# Nanobody mutations at a helical face of PTS lactose/cellobiose transporter subunit IIA

The nanobody covered a helical surface of the PTS lactose/cellobiose transporter subunit IIA from Bacillota, formed by an N-terminal stretch and a later, histidine-bearing segment. None of the binders was made or assayed, and all structures and outcomes were computed.

Target sequence: MEQVAMELISKSGEARSLAFQALQEAKAGRTDEAALLMKESLICSKQAHKAQSKLLFSESEGNKTEITVLLIHAQDHLMNSLLAQELIKEIIELHESKADKSN

Starting nanobody: EVQLQESGGGLVQAGGSLRLSCAASGSTIKGLELGWYRQAPGKQREVVAVILSSGIGYYVDSVKGRFTISRDNAKNTVYLQMNSLKPEDTAVYYCNVIDGGFISPVEWGKGTLVTVSS

Backbone model:
């Protein structure tokens, strides 16, 4: 159980970090690098969702999941990373929209 | 912005010990959650241990009881004490911020190589 929570925490943290890196690249005008980093961020969050799905599938088979403070903390990391991705995507789009005004 | 530098790796015989250090600069690690990760040849980087801002550590099953993660906020450093090392612990070890609050991003460092010979 701790291993799944640790996987959730680590993949969620990586996804969040990649999204913030993408924002930095977009602010520097490196749009292609920003898009690549957001794609990598999405891959990490999909891996985190897969780990979470393992718990849900196991419970549907009658295997009880021990709920710990660590697991709850890991879920917070997952939700926070997903929100950060969506907000950063919008911020990048706004920034690029302003940069394209003179096209 | 936090920058992290791993050190302390080396060649060690099975059963031996090493202490890895993760020195942070640019900002304090106080209030942050950090982790140690490892990447064996041909495999994905995986989390090994996590330390909360409180100093409480968590471990994956394969290292539990052998590895201890700790932090010294005054020295701005996180440690990984590795005891009873096994050949399967051979990897490049990295540290990184897991929860940086509002301070991010943090890039991966170069890591520190640990080689455990049988």
């Amino acid at each position: 159980m701790e291993q799944v929570a640790m996987e959730l925490i680590s993949k969620s943290g990586e996804a969040r970090s990649l999204a913030f890196q993408a924002l930095q690249e977009a602010k520097a005008g490196r749009t292609d690098e920003a898009a690549l980093l957001m794609k990598e961020s999405l891959i990490c969050s999909k891996q985190a969702h897969k780990a979470q799905s393992k718990l849900l599938f196991s419970e549907s088979e009658g295997n009880k999941t021990e709920i710990t403070v660590l697991l709850i903390h890991a879920q917070d990391h997952l939700m926070n990373s997903l929100l950060a991705q969506e907000l950063i995507k919008e911020i990048i789009e706004l920034h690029e929209s302003k940069a394209d005004k003179s096209n | 912005e936090v920058q992290l530098q791993e050190s302390g790796g080396g060649l060690v015989q099975a059963g031996g010990s090493l202490r890895l250090s993760c020195a942070a600069s640019g900002s304090t690690i106080k209030g942050l959650e950090l982790g140690w990760y490892r990447q064996a040849p041909g495999k994905q980087r995986e989390v090994v241990a996590v330390i909360l801002s409180s100093g409480i550590g968590y471990y994956v099953d394969s290292v539990k009881g052998r590895f201890t993660i700790s932090r010294d906020n005054a020295k701005n450093t996180v440690y990984l004490q590795m005891n009873s090392l096994k050949p399967e612990d051979t990897a490049v070890y990295y540290c990184n911020v897991i929860d940086g609050g509002f301070i991010s991003p943090v890039e991966w460092g170069k890591g520190t190589l640990v080689t455990v010979s049988s």

Numbering is sequential along each chain. Initially, the binder's framework met target Glu2, Gln3, Met6 and Ser10, its CDR1 and CDR2 reached Met6, Leu70, His73 and His77, and CDR3 ran from Ile9 to Gln24. Each variant was built on and compared with the best design so far, the incumbent. All mutations were in the binder.

## 1. Leu52Tyr and Gly100Gln

Leu52 in CDR2 grazed target His73, and Gly100 in CDR3 grazed target Arg16. With both mutations present, the predicted hold on the target loosened. No reliable pose emerged, so the cause remained unclear.

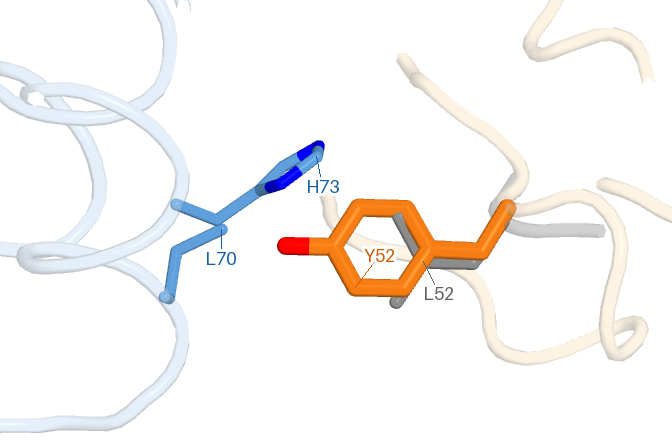
Leu52Tyr near Leu70 and His73, with the old side chain gray, the new one orange and target residues blue. Here and below, any dashes link polar atoms that lie close in one sampled model; the text goes by what most predictions agree on, which may be fewer bonds.

## 2. Leu52Met and Phe102Pro

Leu52 only brushed target His73, while Phe102 in CDR3 had no lasting contact. The prediction was for stronger binding, and this variant became the incumbent. Met52 packed against His73, plausibly because its flexible chain could settle against the ring. Pro102 made no persistent contact, but may have contributed by stiffening the loop.

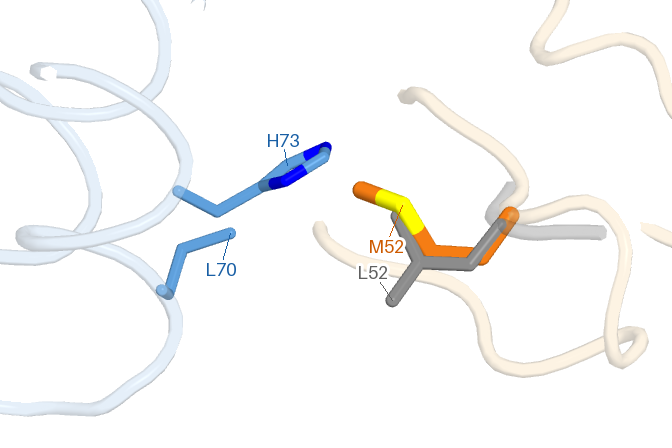
Leu52Met near target Leu70 and His73.

## 3. Pro105Tyr and Val106Thr

In the new incumbent's CDR3, Pro105 rested on target Ser17, and Val106 skimmed Ser17 and Gln21. Modelled binding was essentially unaltered, and the incumbent stayed. Tyr105 covered target Ser17, Phe20, Gln21 and Gln24, and the Thr106 backbone hydrogen-bonded to Ser17 and Gln21, yet these additions brought no clear benefit.

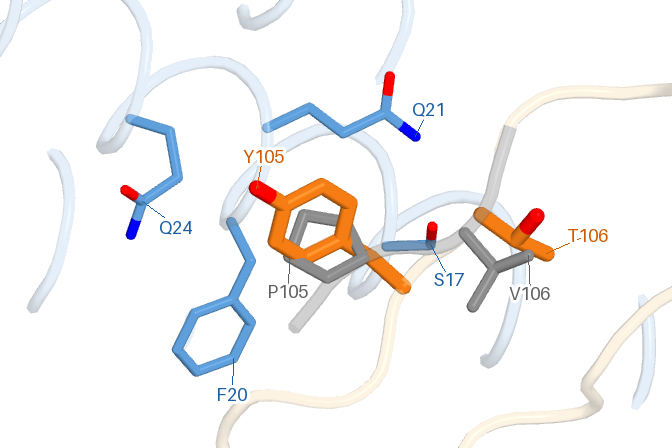
Pro105Tyr and Val106Thr beside target Ser17, Phe20, Gln21 and Gln24.

## 4. Tyr58Arg and Pro105Ile

Tyr58 in CDR2 lay against target Leu70, and Pro105 against target Ser17. Given these mutations, the binder's grip was expected to weaken. The pose was uncertain, though a charged arginine may have suited leucine less well than an aromatic ring did.

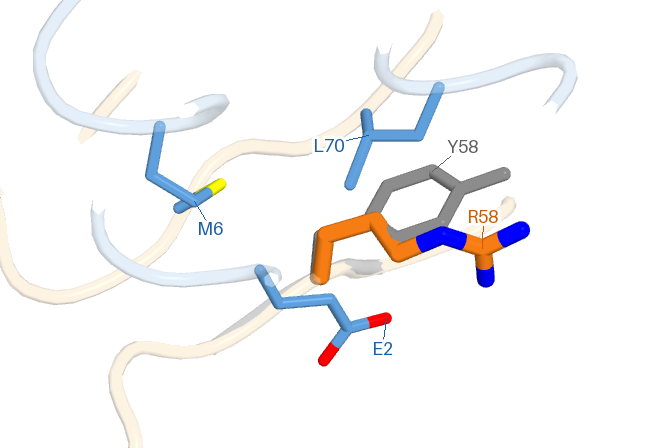
Tyr58Arg near target Glu2, Met6 and Leu70.

## 5. Ile98Tyr and Gly101Ser

Within CDR3, Ile98 packed against target Ile9, and Gly101 lightly touched target Arg16. Predicted binding fell sharply. The binder could not be placed reliably, and tyrosine may have been too bulky against the helix.

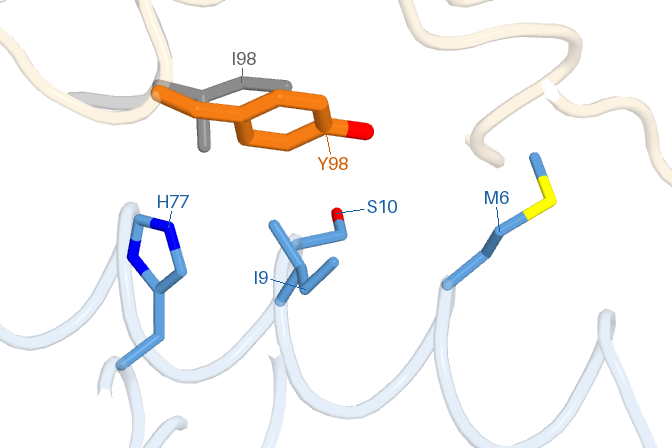
Ile98Tyr near target Met6, Ile9, Ser10 and His77.

## 6. Gly101Asp and Glu107Gln

These CDR3 residues made only glancing contacts, Gly101 with target Arg16 and Glu107 with target Gln21. The model returned similar binding, leaving the incumbent in place. Asp101 formed no salt bridge with Arg16, and Gln107 remained marginal. New hydrogen bonds from binder Gly100, Val106 and Trp108 to target Arg16, Ser17 and Glu14, respectively, yielded no net gain.

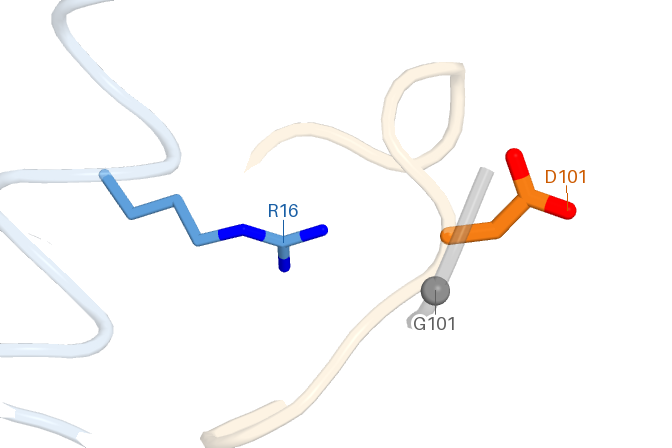
Gly101Asp near target Arg16.

## 7. Val50Asp and Asp99Leu

Val50 in CDR2 sat on target Met6, and Asp99 in CDR3 on target His77. With the pair installed, the computed hold loosened greatly, and no dependable pose remained. Burying a carboxylate against methionine was probably costly, although Leu99 could have shared the blame.

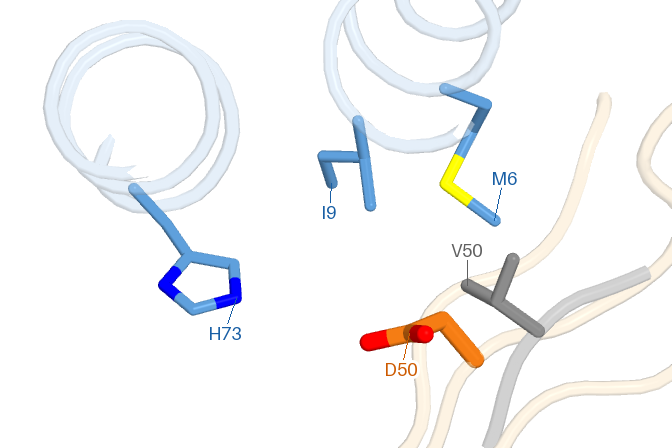
Val50Asp near target Met6, Ile9 and His73.

## 8. Met52Leu and Pro105Lys

Met52 packed against target His73, and Pro105 against target Ser17. The forecast was weaker binding. With no trustworthy pose, the effect of restoring leucine could not be separated from that of adding lysine.

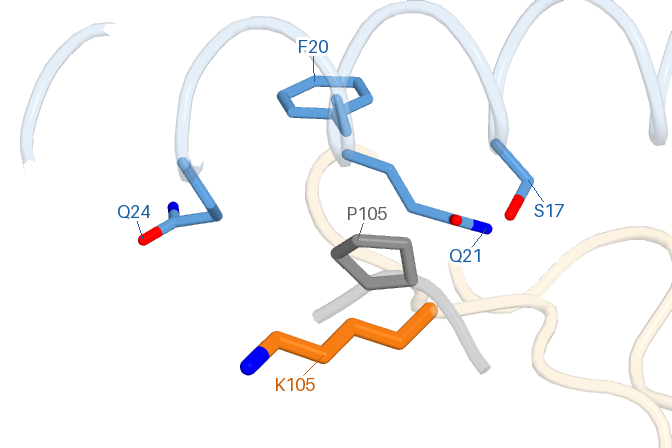
Pro105Lys near target Ser17, Phe20, Gln21 and Gln24.

## 9. Ser53Pro and Asp99Gly

Ser53 in CDR2 had no stable contact, whereas Asp99 leaned on target His77. Modelled binding improved, and both mutations were carried forward. Pro53 made no steady contact, and Gly99 skimmed target Gly13, Arg16 and Ser17. The binder gained a backbone hydrogen bond from Asp61 to target Gln3 and packing of Pro105 on target Gln24, while its Tyr37 left target Ser10. Removing the aspartate side chain may have let CDR3 reseat, or proline may have steadied CDR2.

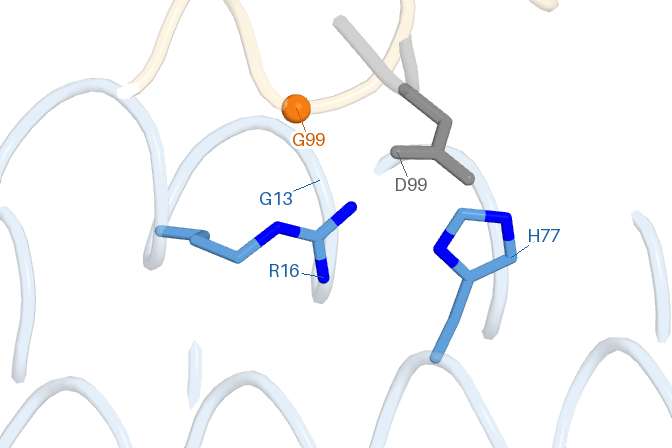
Asp99Gly near target Gly13, Arg16 and His77.

## 10. Met52Val and Gly100Asn

Met52 rested on target His73, and Gly100 brushed target Ser17. Once both were replaced, the expected hold slackened. Val52, presumably too short, only grazed His73, and Asn100 skimmed target Arg16, Ser17 and Phe20. Binder Pro105 lost Phe20, although the Gly99 backbone gained a hydrogen bond to Arg16.

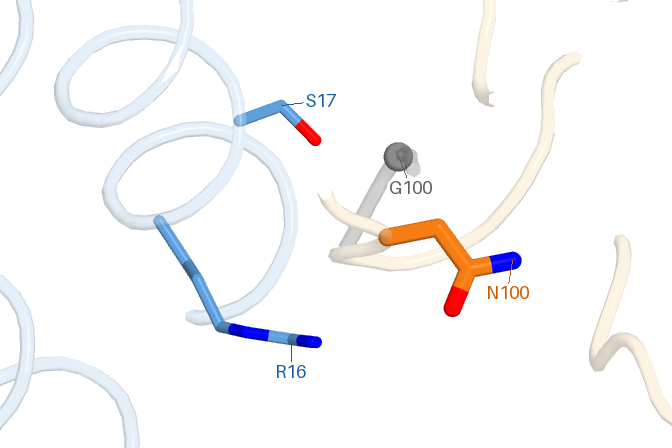
Gly100Asn near target Arg16 and Ser17.

## 11. Ile98Phe and Ile103Leu

Ile98 now lightly touched target Ile9, Gly13, Arg16 and His77, while Ile103 in CDR3 had no regular partner. Predicted binding went down. Leu103 stayed unengaged, and Phe98 packed against target Met6, Ile9 and Ser10. However, binder Tyr58 lost target Met6, and Pro105 lost target Gln21 and Gln24, suggesting that the ring had shifted the binder.

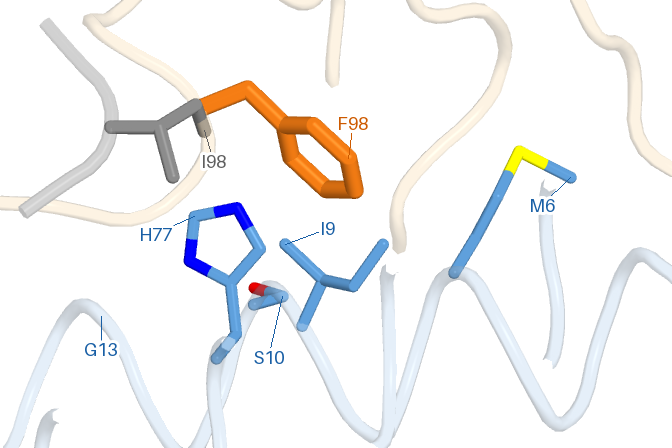
Ile98Phe near target Met6, Ile9, Ser10, Gly13 and His77.

## 12. Pro105Leu and Val106Gly

Pro105 lay across target Phe20, Gln21 and Gln24, while Val106 lacked a steady contact. The model indicated improved binding, making this the incumbent. Leu105 packed against Phe20 and Gln24, and both new residues formed backbone hydrogen bonds to Gln21. Binder Glu107 also settled on Gln21, and the Gly100 backbone bonded to target Ser17. A more flexible backbone probably helped the loop fit the helix.

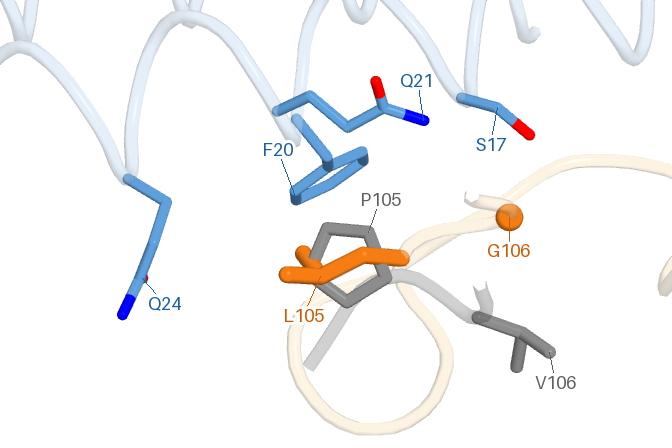
Pro105Leu and Val106Gly beside target Ser17, Phe20, Gln21 and Gln24.

## 13. Pro102Arg and Gly106Val

Pro102 now packed against target Phe20, and the Gly106 backbone bonded to target Gln21. With these substitutions, the predicted grip weakened markedly. Neither new residue kept a contact. Binder Gly100 and Leu105 lost their backbone bonds and Tyr58 left target Met6, although the Ile98 backbone bonded to target Arg16. The loop had apparently been displaced.

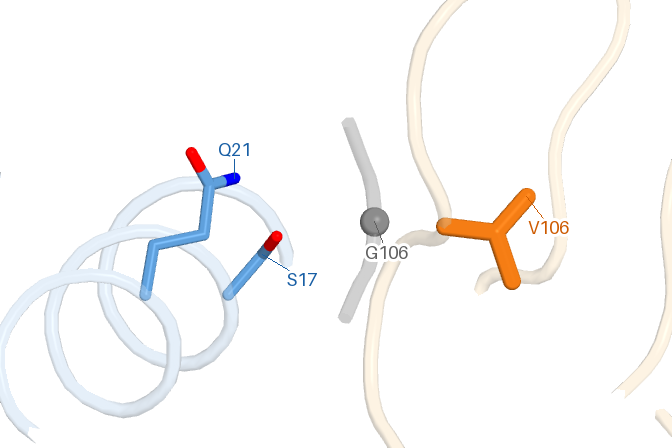
Gly106Val near target Ser17 and Gln21.

## 14. Tyr59Arg and Gly106Pro

Tyr59 in CDR2 grazed target Glu2 and Met6, and Gly106 hydrogen-bonded to target Gln21. Computed binding dropped steeply. Arg59 remained peripheral, while Pro106, rigid and lacking an amide hydrogen, disengaged. Binder Pro102 and Leu105 left target Phe20, and Gly100 lost target Ser17. Fresh packing by binder Tyr58, Ile98 and Ile103 apparently did not compensate.

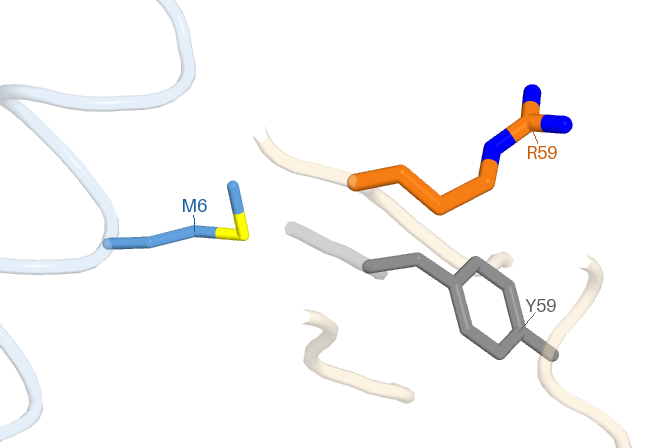
Tyr59Arg near target Met6.

## 15. Gly100Met and Leu105Val

The Gly100 backbone bonded to target Ser17, and Leu105 engaged target Phe20, Gln21 and Gln24. The model gave severely impaired binding. Met100 turned to target His77 and Asn80, and the shorter Val105 retained only Phe20. Binder Val60 and Glu107 also lost their packing, which probably outweighed new contacts from Ile98 and Gly99.

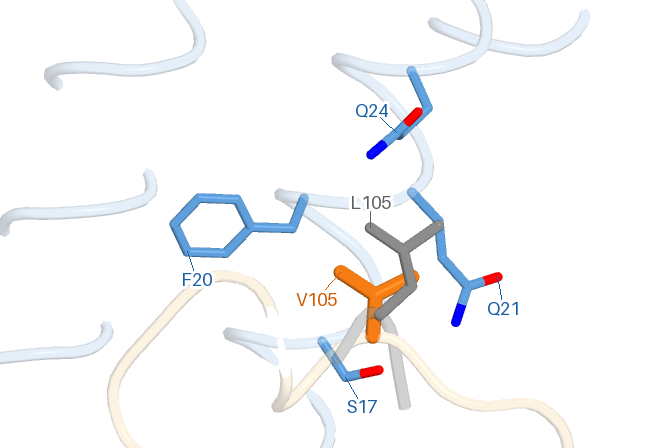
Leu105Val near target Ser17, Phe20, Gln21 and Gln24.

## 16. Tyr59Trp and Gly99Arg

Tyr59 brushed target Glu2 and Met6, and Gly99 skimmed target Gly13, Arg16 and Ser17. With both enlarged, the expected hold loosened drastically. No credible pose was found, but a long, positive side chain beside Arg16 may have caused crowding and repulsion.

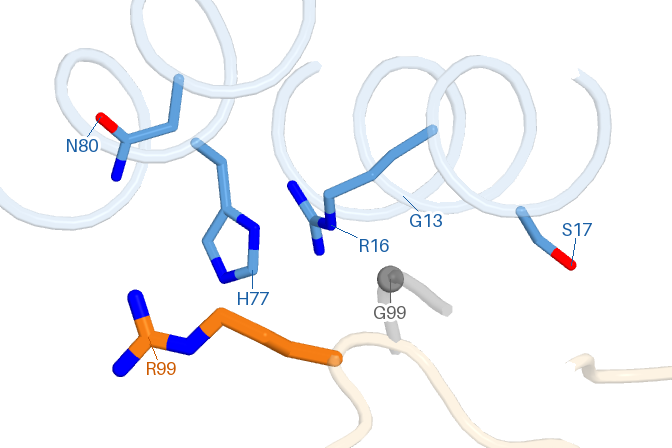
Gly99Arg near target Gly13, Arg16, Ser17, His77 and Asn80.

## 17. Tyr58Asn and Gly106Ser

Tyr58 packed against target Met6 and Leu70, and Gly106 bonded to target Gln21. The prediction was reduced binding. Asn58 kept both partners, but Ser106 merely grazed Gln21. Binder Leu105 traded its backbone bond for packing on Ser17 and Gln21, and Glu107 lost Gln21, suggesting a poorer loop fit. Binder Asp61 also approached the like-charged target Glu2.

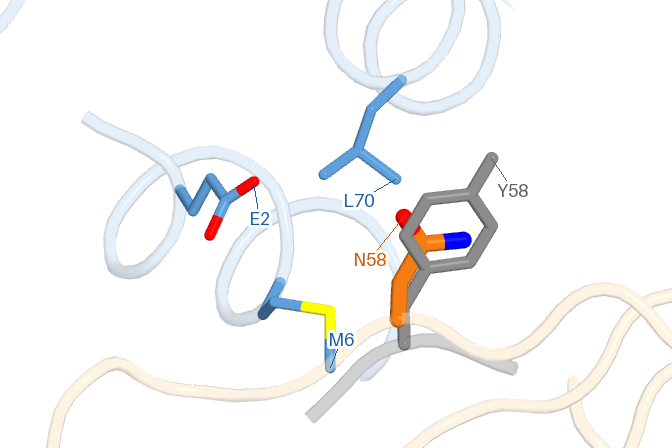
Tyr58Asn near target Glu2, Met6 and Leu70.

## 18. Glu33Ser and Ile98Ser

Glu33 in CDR1 hydrogen-bonded to target His73 and His77, and Ile98 lightly touched target Ile9, Gly13, Arg16 and His77. Modelled binding was far weaker, with no reliable pose. Serine was probably too short to bridge the histidines, though losing the isoleucine may also have mattered.

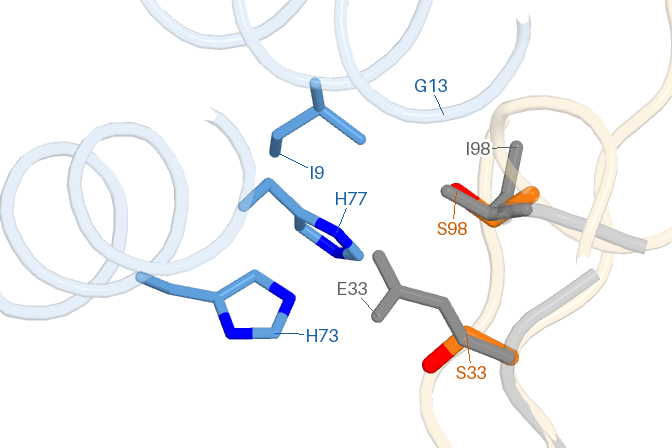
Ile98Ser and Glu33Ser laid onto the incumbent's pose, near target Ile9, Gly13, His73 and His77.

## The final design and the target's preferences

Variant 12 was the best overall, carrying Leu52Met, Ser53Pro, Asp99Gly, Phe102Pro, Pro105Leu and Val106Gly. It had a confidently modelled interface and was predicted to bind far better than the starting nanobody.

Final sequence: EVQLQESGGGLVQAGGSLRLSCAASGSTIKGLELGWYRQAPGKQREVVAVIMPSGIGYYVDSVKGRFTISRDNAKNTVYLQMNSLKPEDTAVYYCNVIGGGPISLGEWGKGTLVTVSS

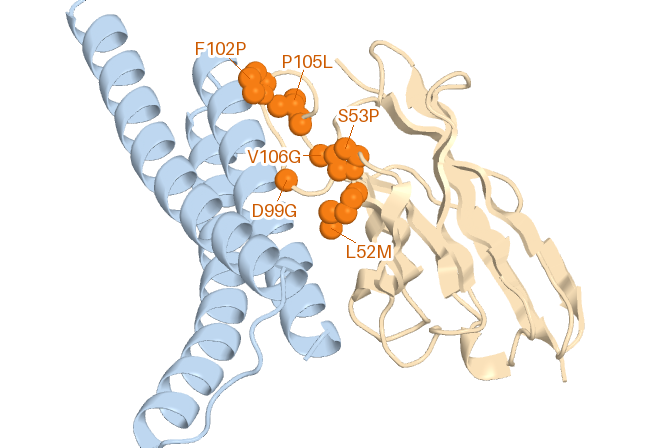
The final complex, with the target pale blue, the binder pale orange and side chains differing from the start as orange spheres.

Because mutations came in pairs, individual preferences remained inferences. The predictions favored nonpolar cover for target Met6 and Leu70 from binder Val47, Val50, Tyr58 and Val60, beside a salt bridge from binder Lys64 to target Glu2. At the target histidines, they favored a hydrogen-bonding carboxylate at binder position 33 and methionine at 52. In CDR3, they favored isoleucine at 98, nonpolar Pro102 and Leu105 against target Phe20, and glycines at 99, 100 and 106, with the backbone bonding to target Ser17 and Gln21.

The predictions disfavored variants with a charge at binder position 50 or 58, an aromatic ring at 98, or bulk at 99 or 100, and those replacing Gly106 once Leu105 was present. Extra contacts alone did not ensure better predicted binding.